A phenylalanine on a strand of the target, a carboxypeptidase-like regulatory domain-containing protein from Gemmata sp. JC673, gave this binding site an aromatic landmark. The site also took in proline-rich loops and a strand bearing several glutamates. The binder was a helical miniprotein of 90 residues.

The target sequence: MTRRNRSGPAALTLWACALALTGGCAPAAPKTVPLSGVVRVNGKPAARAKVFLTPLAPSDGRPVLPSAETGADGTFRVSTYLPDDGAPPGEYAVTVLWPTYAMSGSEEVEGPDRLKGRYNSVRSPAATVAVTEATRELPPLDLRLP

The starting binder: MDIDRLIKKVERYQAKFADSSDEEVRKLLHHMYRLLQHMKVDPELMEEYLRAIKEELKEVKGSEEARILRDLYYELEQFVERRRRERERQ

Predicted complex (target, then binder):
Amino acid sequence: MTRRNRSGPAALTLWACALALTGGCAPAAPKTVPLSGVVRVNGKPAARAKVFLTPLAPSDGRPVLPSAETGADGTFRVSTYLPDDGAPPGEYAVTVLWPTYAMSGSEEVEGPDRLKGRYNSVRSPAATVAVTEATRELPPLDLRLP
Amino acid sequence: MDIDRLIKKVERYQAKFADSSDEEVRKLLHHMYRLLQHMKVDPELMEEYLRAIKEELKEVKGSEEARILRDLYYELEQFVERRRRERERQ
Repeated sequence: MTRRNRSGPAALTLWACALALTGGCAPAAPKTVPLSGVVRVNGKPAARAKVFLTPLAPSDGRPVLPSAETGADGTFRVSTYLPDDGAPPGEYAVTVLWPTYAMSGSEEVEGPDRLKGRYNSVRSPAATVAVTEATRELPPLDLRLP
Repeated sequence: MDIDRLIKKVERYQAKFADSSDEEVRKLLHHMYRLLQHMKVDPELMEEYLRAIKEELKEVKGSEEARILRDLYYELEQFVERRRRERERQ
């Protein structure tokens, strides 16, 4: 079983990464591109919204589930395998869930979707996007709530 | 048993293993979290993703961690199977 290289220091990366990247026997980590975006609802930032990318076409490889959660300013960074690593190139349906939050005893729980399911299905997504090796930012997700 | 309870359980293990030196443990918990979140949105793609998680479990090195993650996998599998049966009854 091939063990993953655990050296962290940037100074050693030049030496170890060259050998690790040329190691054809070890499976390569799936290639991702860093990917960010923003969610607005009625022109205002949507904090703590959940963003999901669902591949439109079957993959020859491991299926992927890129996702993100927006911060207070409505921005997000996509994670697929590790925090903030982005998403593999491909075409995705983008769906958004924007829950309410309530307390159940001492624990916070998610309540109903503020968007009432309007953007919560791959059959009626908030957007359809293409991610290429050069993509870094998704088009703004400007959503409407009547 | 509902999906929000499973999500909270996964979040607790994410916190417990946040400093784990086994990167596969952290990646698996993140993958399970994302799958559960996707299931709230669209449950139709779940069996392929479950299979991928099952294969990733083989890479976990610690025996306690592997047992915990395997138990989580079974809860997830049971939930996915129940949702599939509910759809078939319609």

Every structure and outcome here was predicted by a model, and none was checked by experiment.

At the start, the binder's second helix lay across that phenylalanine, target F52, and nearby L65. Its first helix met the target's acidic strand, and its third reached target R62 and P63. A script chose the swaps, building each candidate from the current lead, the best design up to that point.

## Candidate 1: D22E/Y49R

Binder Y49, in the third helix, rested against target P63 and L65, while D22, in a loop, had no lasting partner. With both swapped, the design was less likely to bind, by the model. It could not be placed reliably, so its contacts were unknown, but arginine may have been a poor substitute for a ring on that nonpolar patch.

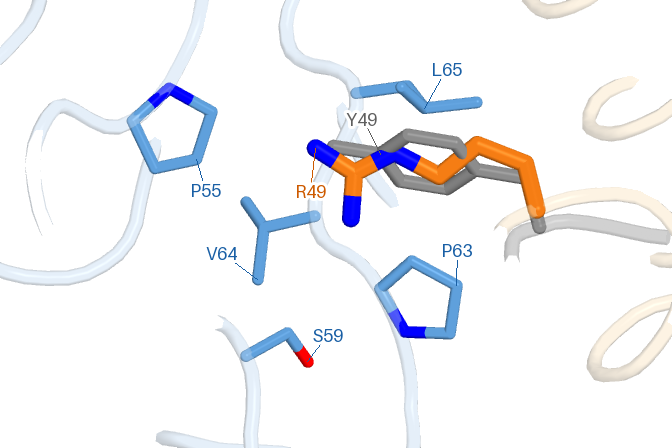
Y49R near target P63 and L65, with the old side chain gray, the new one orange and target residues blue. These views use one predicted model apiece and draw its polar contacts as dashes; the text follows the consensus of the predictions, so the two can differ.

## Candidate 2: K8H/E48Y

In the first helix, K8 hydrogen-bonded to the backbone of target E108; in the third, E48 touched target P63. The modelled interaction got weaker. No dependable arrangement emerged, leaving no contacts to explain the loss or to tell the two swaps apart.

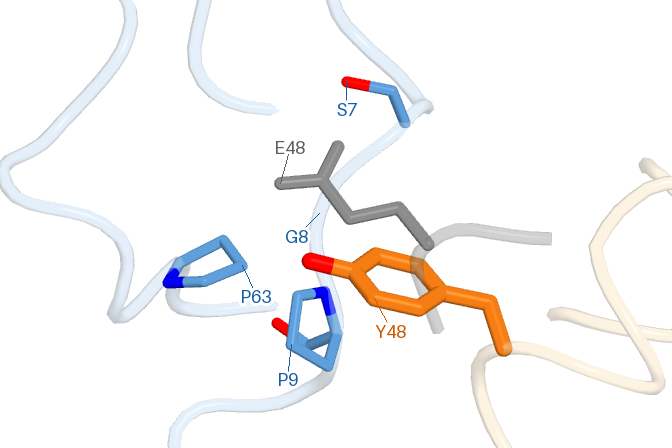
E48Y beside target P9 and P63.

## Candidate 3: K8N/R34W

This pair replaced K8, the partner of target E108, and second-helix R34, which hydrogen-bonded to the backbone of target L65 and T80. The candidate was about as likely to bind as the start, by the model, and was not kept. N8 lost its contact, and the binder moved, setting W34 against target K50, F52, S67 and A68. The large ring's packing perhaps made up for the missing hydrogen bonds.

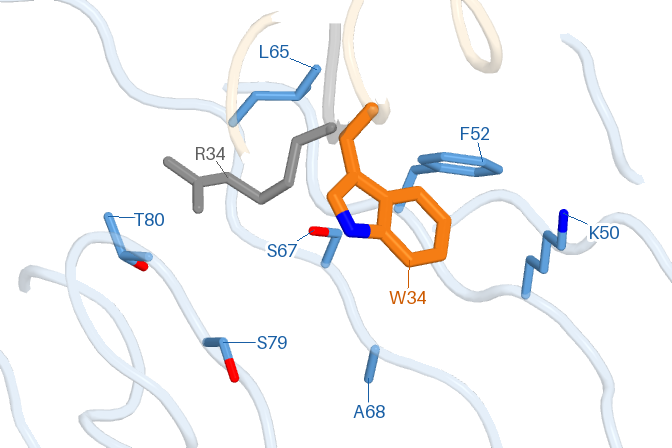
R34W among target K50, F52, L65 and S67.

## Candidate 4: D4Q

Binder D4, in the first helix, held its negative charge close to that of target E110. Glutamine there was predicted to stabilize the complex greatly, and this became the current lead. Q4 lay against E110 and hydrogen-bonded to its backbone, while binder H38 gained a bond to the backbone of target L65. One neutral amide apparently both removed a repulsion and added an attraction.

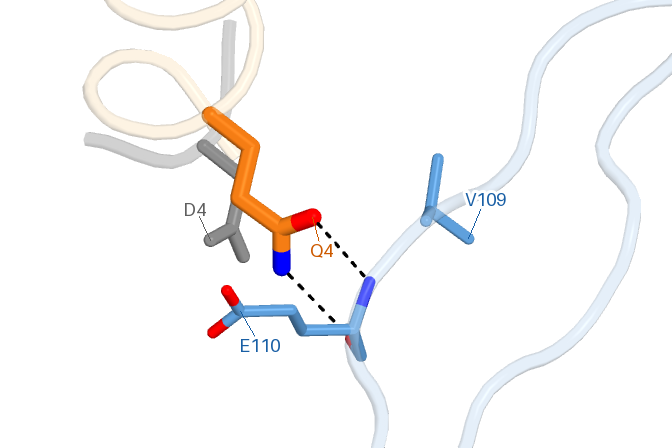
D4Q next to target V109 and E110.

## Candidate 5: R12K/E56Y

In the current lead, first-helix R12 had no regular partner, and third-helix E56 formed a salt bridge with target R62. The candidate was expected to be a much weaker binder. K12 stayed unengaged, Y56 merely leaned on R62, and binder R34 let go of target T80. Losing the charge pair was a plausible cause, though neither swap was tried alone.

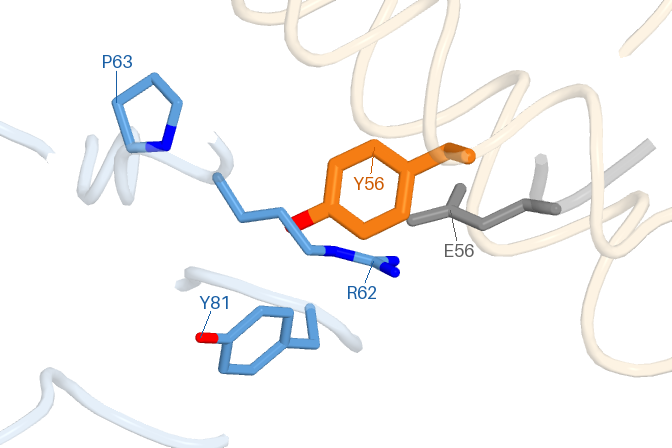
E56Y with target R62, P63 and Y81.

## Candidate 6: K27F/R34I

Along the second helix, K27 touched target L82, and R34 touched target L65 and bonded to the T80 backbone. These swaps made the modelled interaction far weaker. The binder repositioned, with F27 against target R62 and I34 against L65, and binder H38 lost its bonds to the target backbone. The new nonpolar contacts seemingly could not repay the lost polar ones.

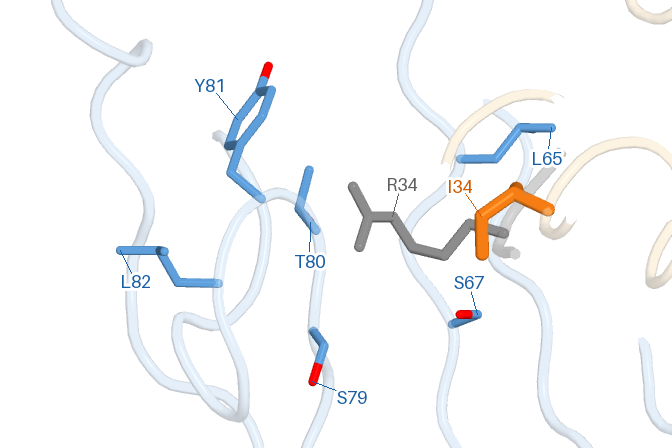
R34I near target L65, S67 and T80.

## Candidate 7: H31E/K40H

Also in the second helix, H31 had no persistent contact, whereas K40 lay against target L97 and formed a salt bridge with E110, despite the positive target K50 nearby. The pair was predicted to destabilize the complex severely. E31 gained a salt bridge to target R62, but H40 only grazed target N120. Histidine, shorter and mostly uncharged, probably could not do the lysine's job.

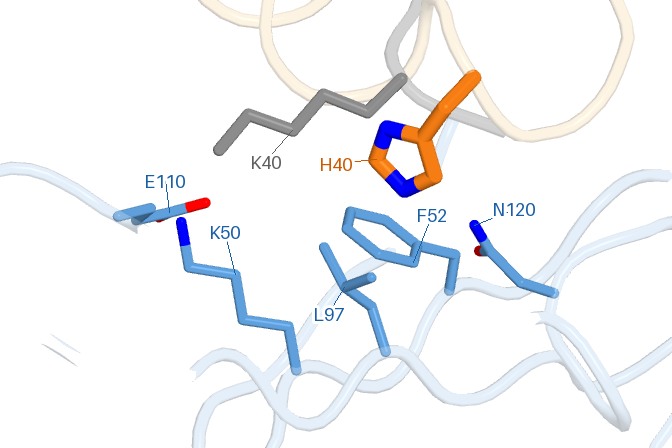
K40H among target L97, E110 and N120.

## Candidate 8: Q4D/R34Y

Binder Q4 and R34 bonded to the target backbone at E110 and T80, respectively. Replacing them left a design far less likely to bind, by the model, with no trustworthy placement. Aspartate presumably brought back the repulsion with target E110; the tyrosine's share could not be separated out.

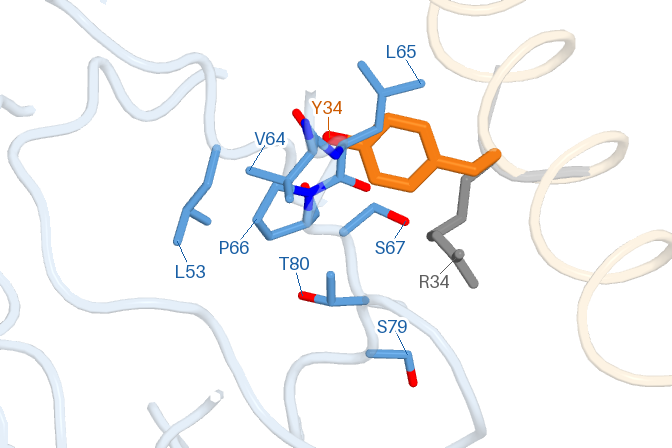
R34Y overlaid on the earlier design's pose, near target L65, S67 and T80.

## Candidate 9: E23W

Early in the second helix, E23 sat against target L82. With tryptophan there, the modelled interaction became much weaker. W23 met target Y81 instead, and the binder settled differently, parting its R34 from target T80 and bringing its E11 near the like-charged target E110. A single bulky ring seemed to have disturbed contacts well beyond its own.

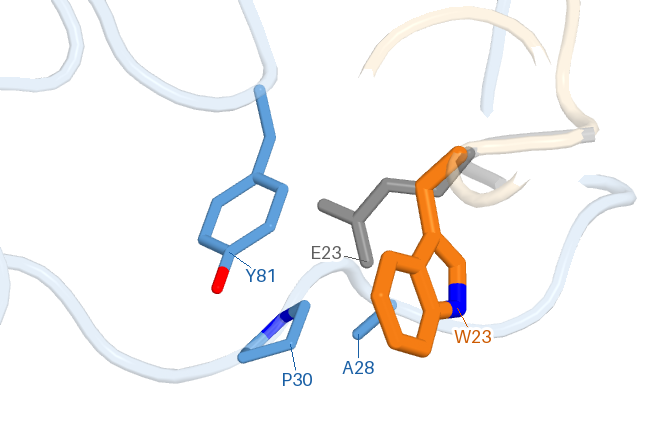
E23W near target P30 and Y81, with the old binder overlaid on the new pose.

## Candidate 10: Q37M/H38D

Second-helix Q37 and H38 both touched target F52, and H38 also contacted target L65 and bonded to the L65 and P66 backbone. A far weaker binder was expected from this pair, and the model found no convincing position for it. Aspartate may have been costly because it put a charge where a ring had covered nonpolar surface, but methionine could have contributed too.

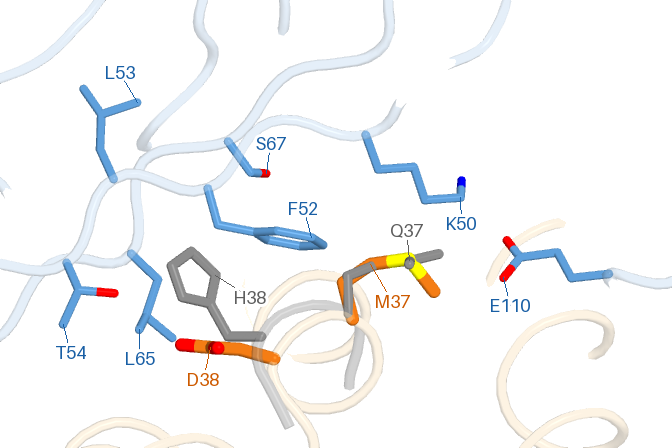
Q37M/H38D overlaid on the earlier design's pose, beside target K50, F52 and L65.

## Candidate 11: K40N/Y49W

Binder K40 paired with target E110, and Y49 spanned target P63, V64 and L65. The prediction was a strongly destabilized complex. W49 still reached P63 and L65, but N40 only brushed target N120, and binder K8 and R34 lost their bonds to the target backbone. As in candidate 7, suspicion fell on the missing salt bridge, without clearing the other swap.

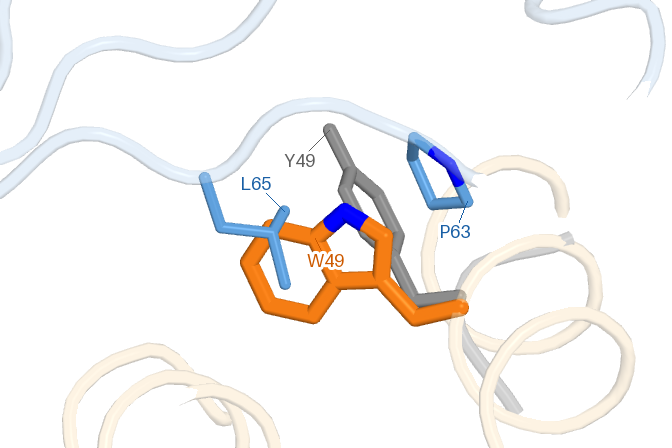
Y49W by target P63 and L65, with the old binder overlaid on the new pose.

## Candidate 12: Q37L/Y49M

Here nonpolar, ringless side chains replaced Q37, on target F52, and Y49, on target P63 through L65. By the model, binding became much less likely. Without a reliable structure the cause stayed open, although this was another loss that involved removing the tyrosine.

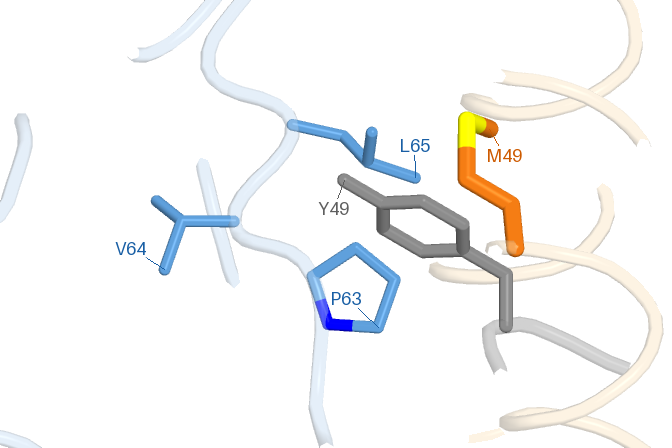
Y49M alongside target P63, V64 and L65.

## Candidate 13: R34N/Q37E

Binder R34 contacted target L65 and T80, and Q37, one helical turn along, contacted target F52. This candidate was expected to be a stronger binder, and both swaps joined D4Q in the current lead. N34 hydrogen-bonded to target S67 and to the backbone of L65, S79 and T80. E37 formed a salt bridge with target K50, though it also sat near the acidic E110. A compact amide can both donate and accept hydrogen bonds, which likely suited these loops, but either swap could have driven the gain.

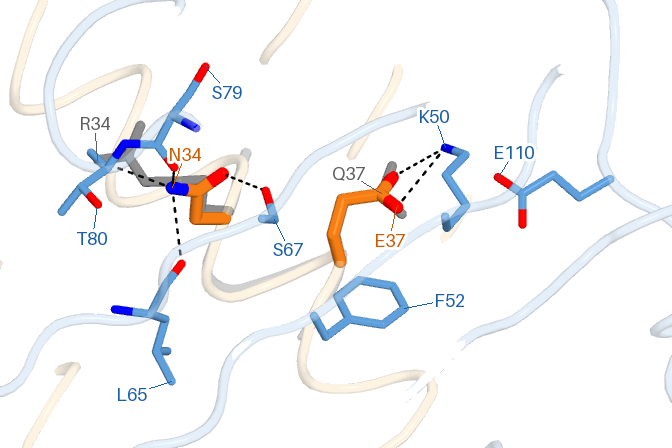
R34N/Q37E with target K50, F52, L65, S67, S79 and T80.

## Candidate 14: K40I

Binder K40, still against target L97 and paired with E110, was now swapped alone. The modelled interaction weakened sharply. I40 scarcely reached either residue, and binder Q4 lost its hold on target V109 and E110. Lysine's length and charge apparently helped secure this whole side of the interface, consistent with the histidine and asparagine results.

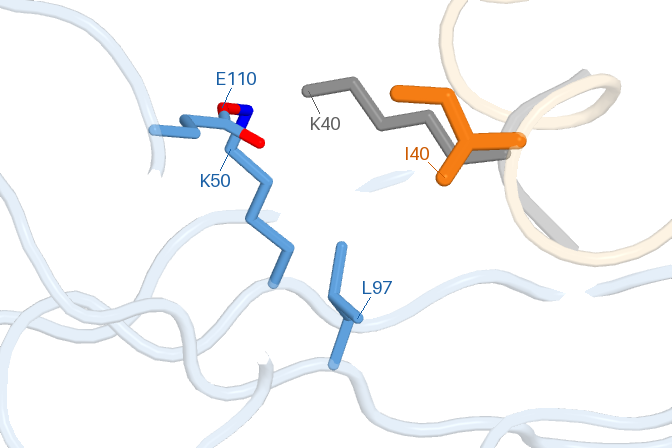
K40I among target K50, L97 and E110.

## Candidate 15: N34V/E37Q

Binder N34 held its network of bonds to target S67 and the loop backbone, and E37 paired with target K50. Swapping both was predicted to destabilize the complex greatly. V34 touched only target L65, and Q37 lay against target K50 and F52 without a salt bridge. Since glutamine had served in earlier leads, valine, whose side chain cannot hydrogen-bond, was the likelier source of so large a drop.

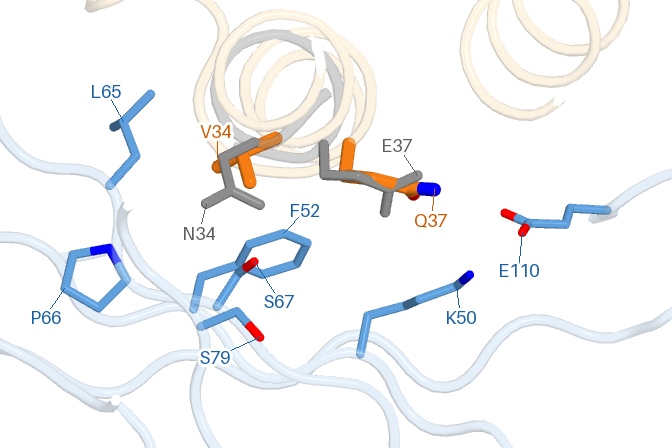
N34V/E37Q near target K50, F52, L65 and S67.

## Candidate 16: H30Q/E44I

Second-helix H30 rested on target S79, Y81 and L82, while E44, in the following loop, had no consistent partner. The modelled interaction got stronger, and both swaps were carried forward. Q30 stayed on Y81 and L82, I44 met target T54, binder L45 reached target P55, and binder H31 bonded to target R62. A more nonpolar loop may have extended the interface, though the two effects were not separated.

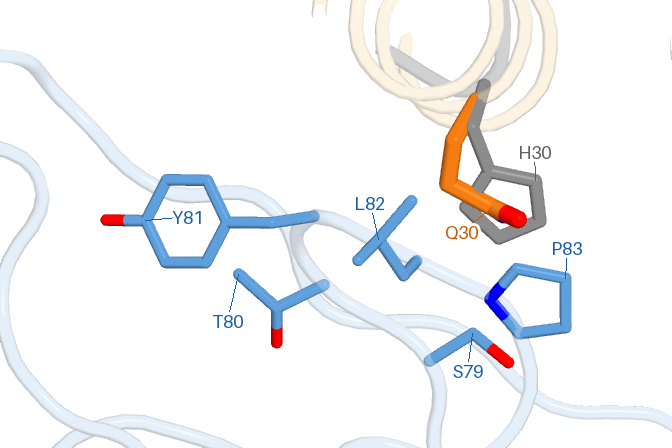
H30Q beside target S79, Y81 and L82.

## Candidate 17: Q4K/E59S

Binder Q4 touched target V109 and bonded to the E110 backbone; third-helix E59 just skimmed target C25. Predicted binding was essentially unchanged, so the current lead stayed. K4 kept the backbone bond, and S59 made no lasting contact. This suggested that position 4 needed a hydrogen-bond donor free of negative charge, with no evident bonus for a positive one.

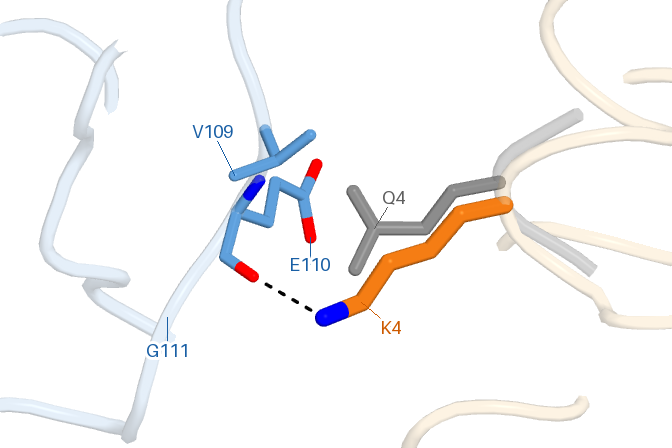
Q4K next to target V109, E110 and G111.

## What the predictions favored

The best design overall was candidate 16, carrying D4Q/H30Q/R34N/Q37E/E44I, and it was expected to be a far stronger binder than the start.

Its sequence: MDIQRLIKKVERYQAKFADSSDEEVRKLLQHMYNLLEHMKVDPILMEEYLRAIKEELKEVKGSEEARILRDLYYELEQFVERRRRERERQ

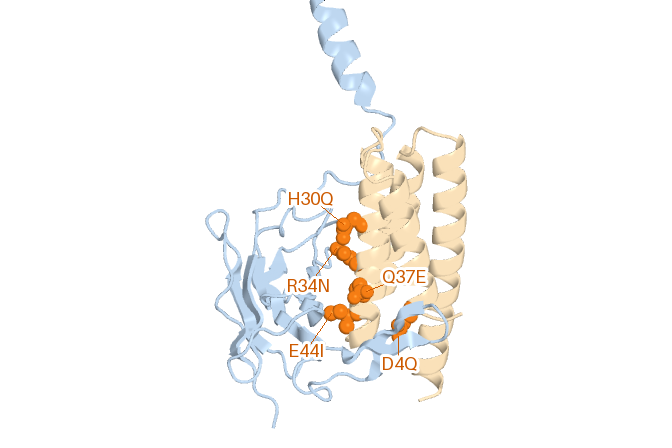
The final complex, with the target pale blue, the binder pale orange and side chains that differ from the start as orange spheres.

The clearest preferences, each backed by a single swap, concerned target E110. The predictions favored a donor such as glutamine at binder position 4 and a long, positive lysine at 40.

In the middle of the interface, they favored asparagine at binder 34, bonding to the target's loop backbone, together with glutamate at 37, facing target K50. Binder H38 and V41 covered target F52, Y49 laid its ring on target P63 through L65, and E56 paired with target R62. Glutamine at binder 30 and isoleucine at 44 helped jointly. Support for these was less direct, coming from paired swaps or, for V41, from contacts alone.

The predictions disfavored aspartate at binder 4, tryptophan at 23 and every replacement tried at 40. Paired swaps also counselled against replacing Y49, H38 or E56, and against aliphatic side chains at 34 or 37. Added hydrophobic bulk seldom paid when it displaced a matched charge or a hydrogen bond to the target's backbone.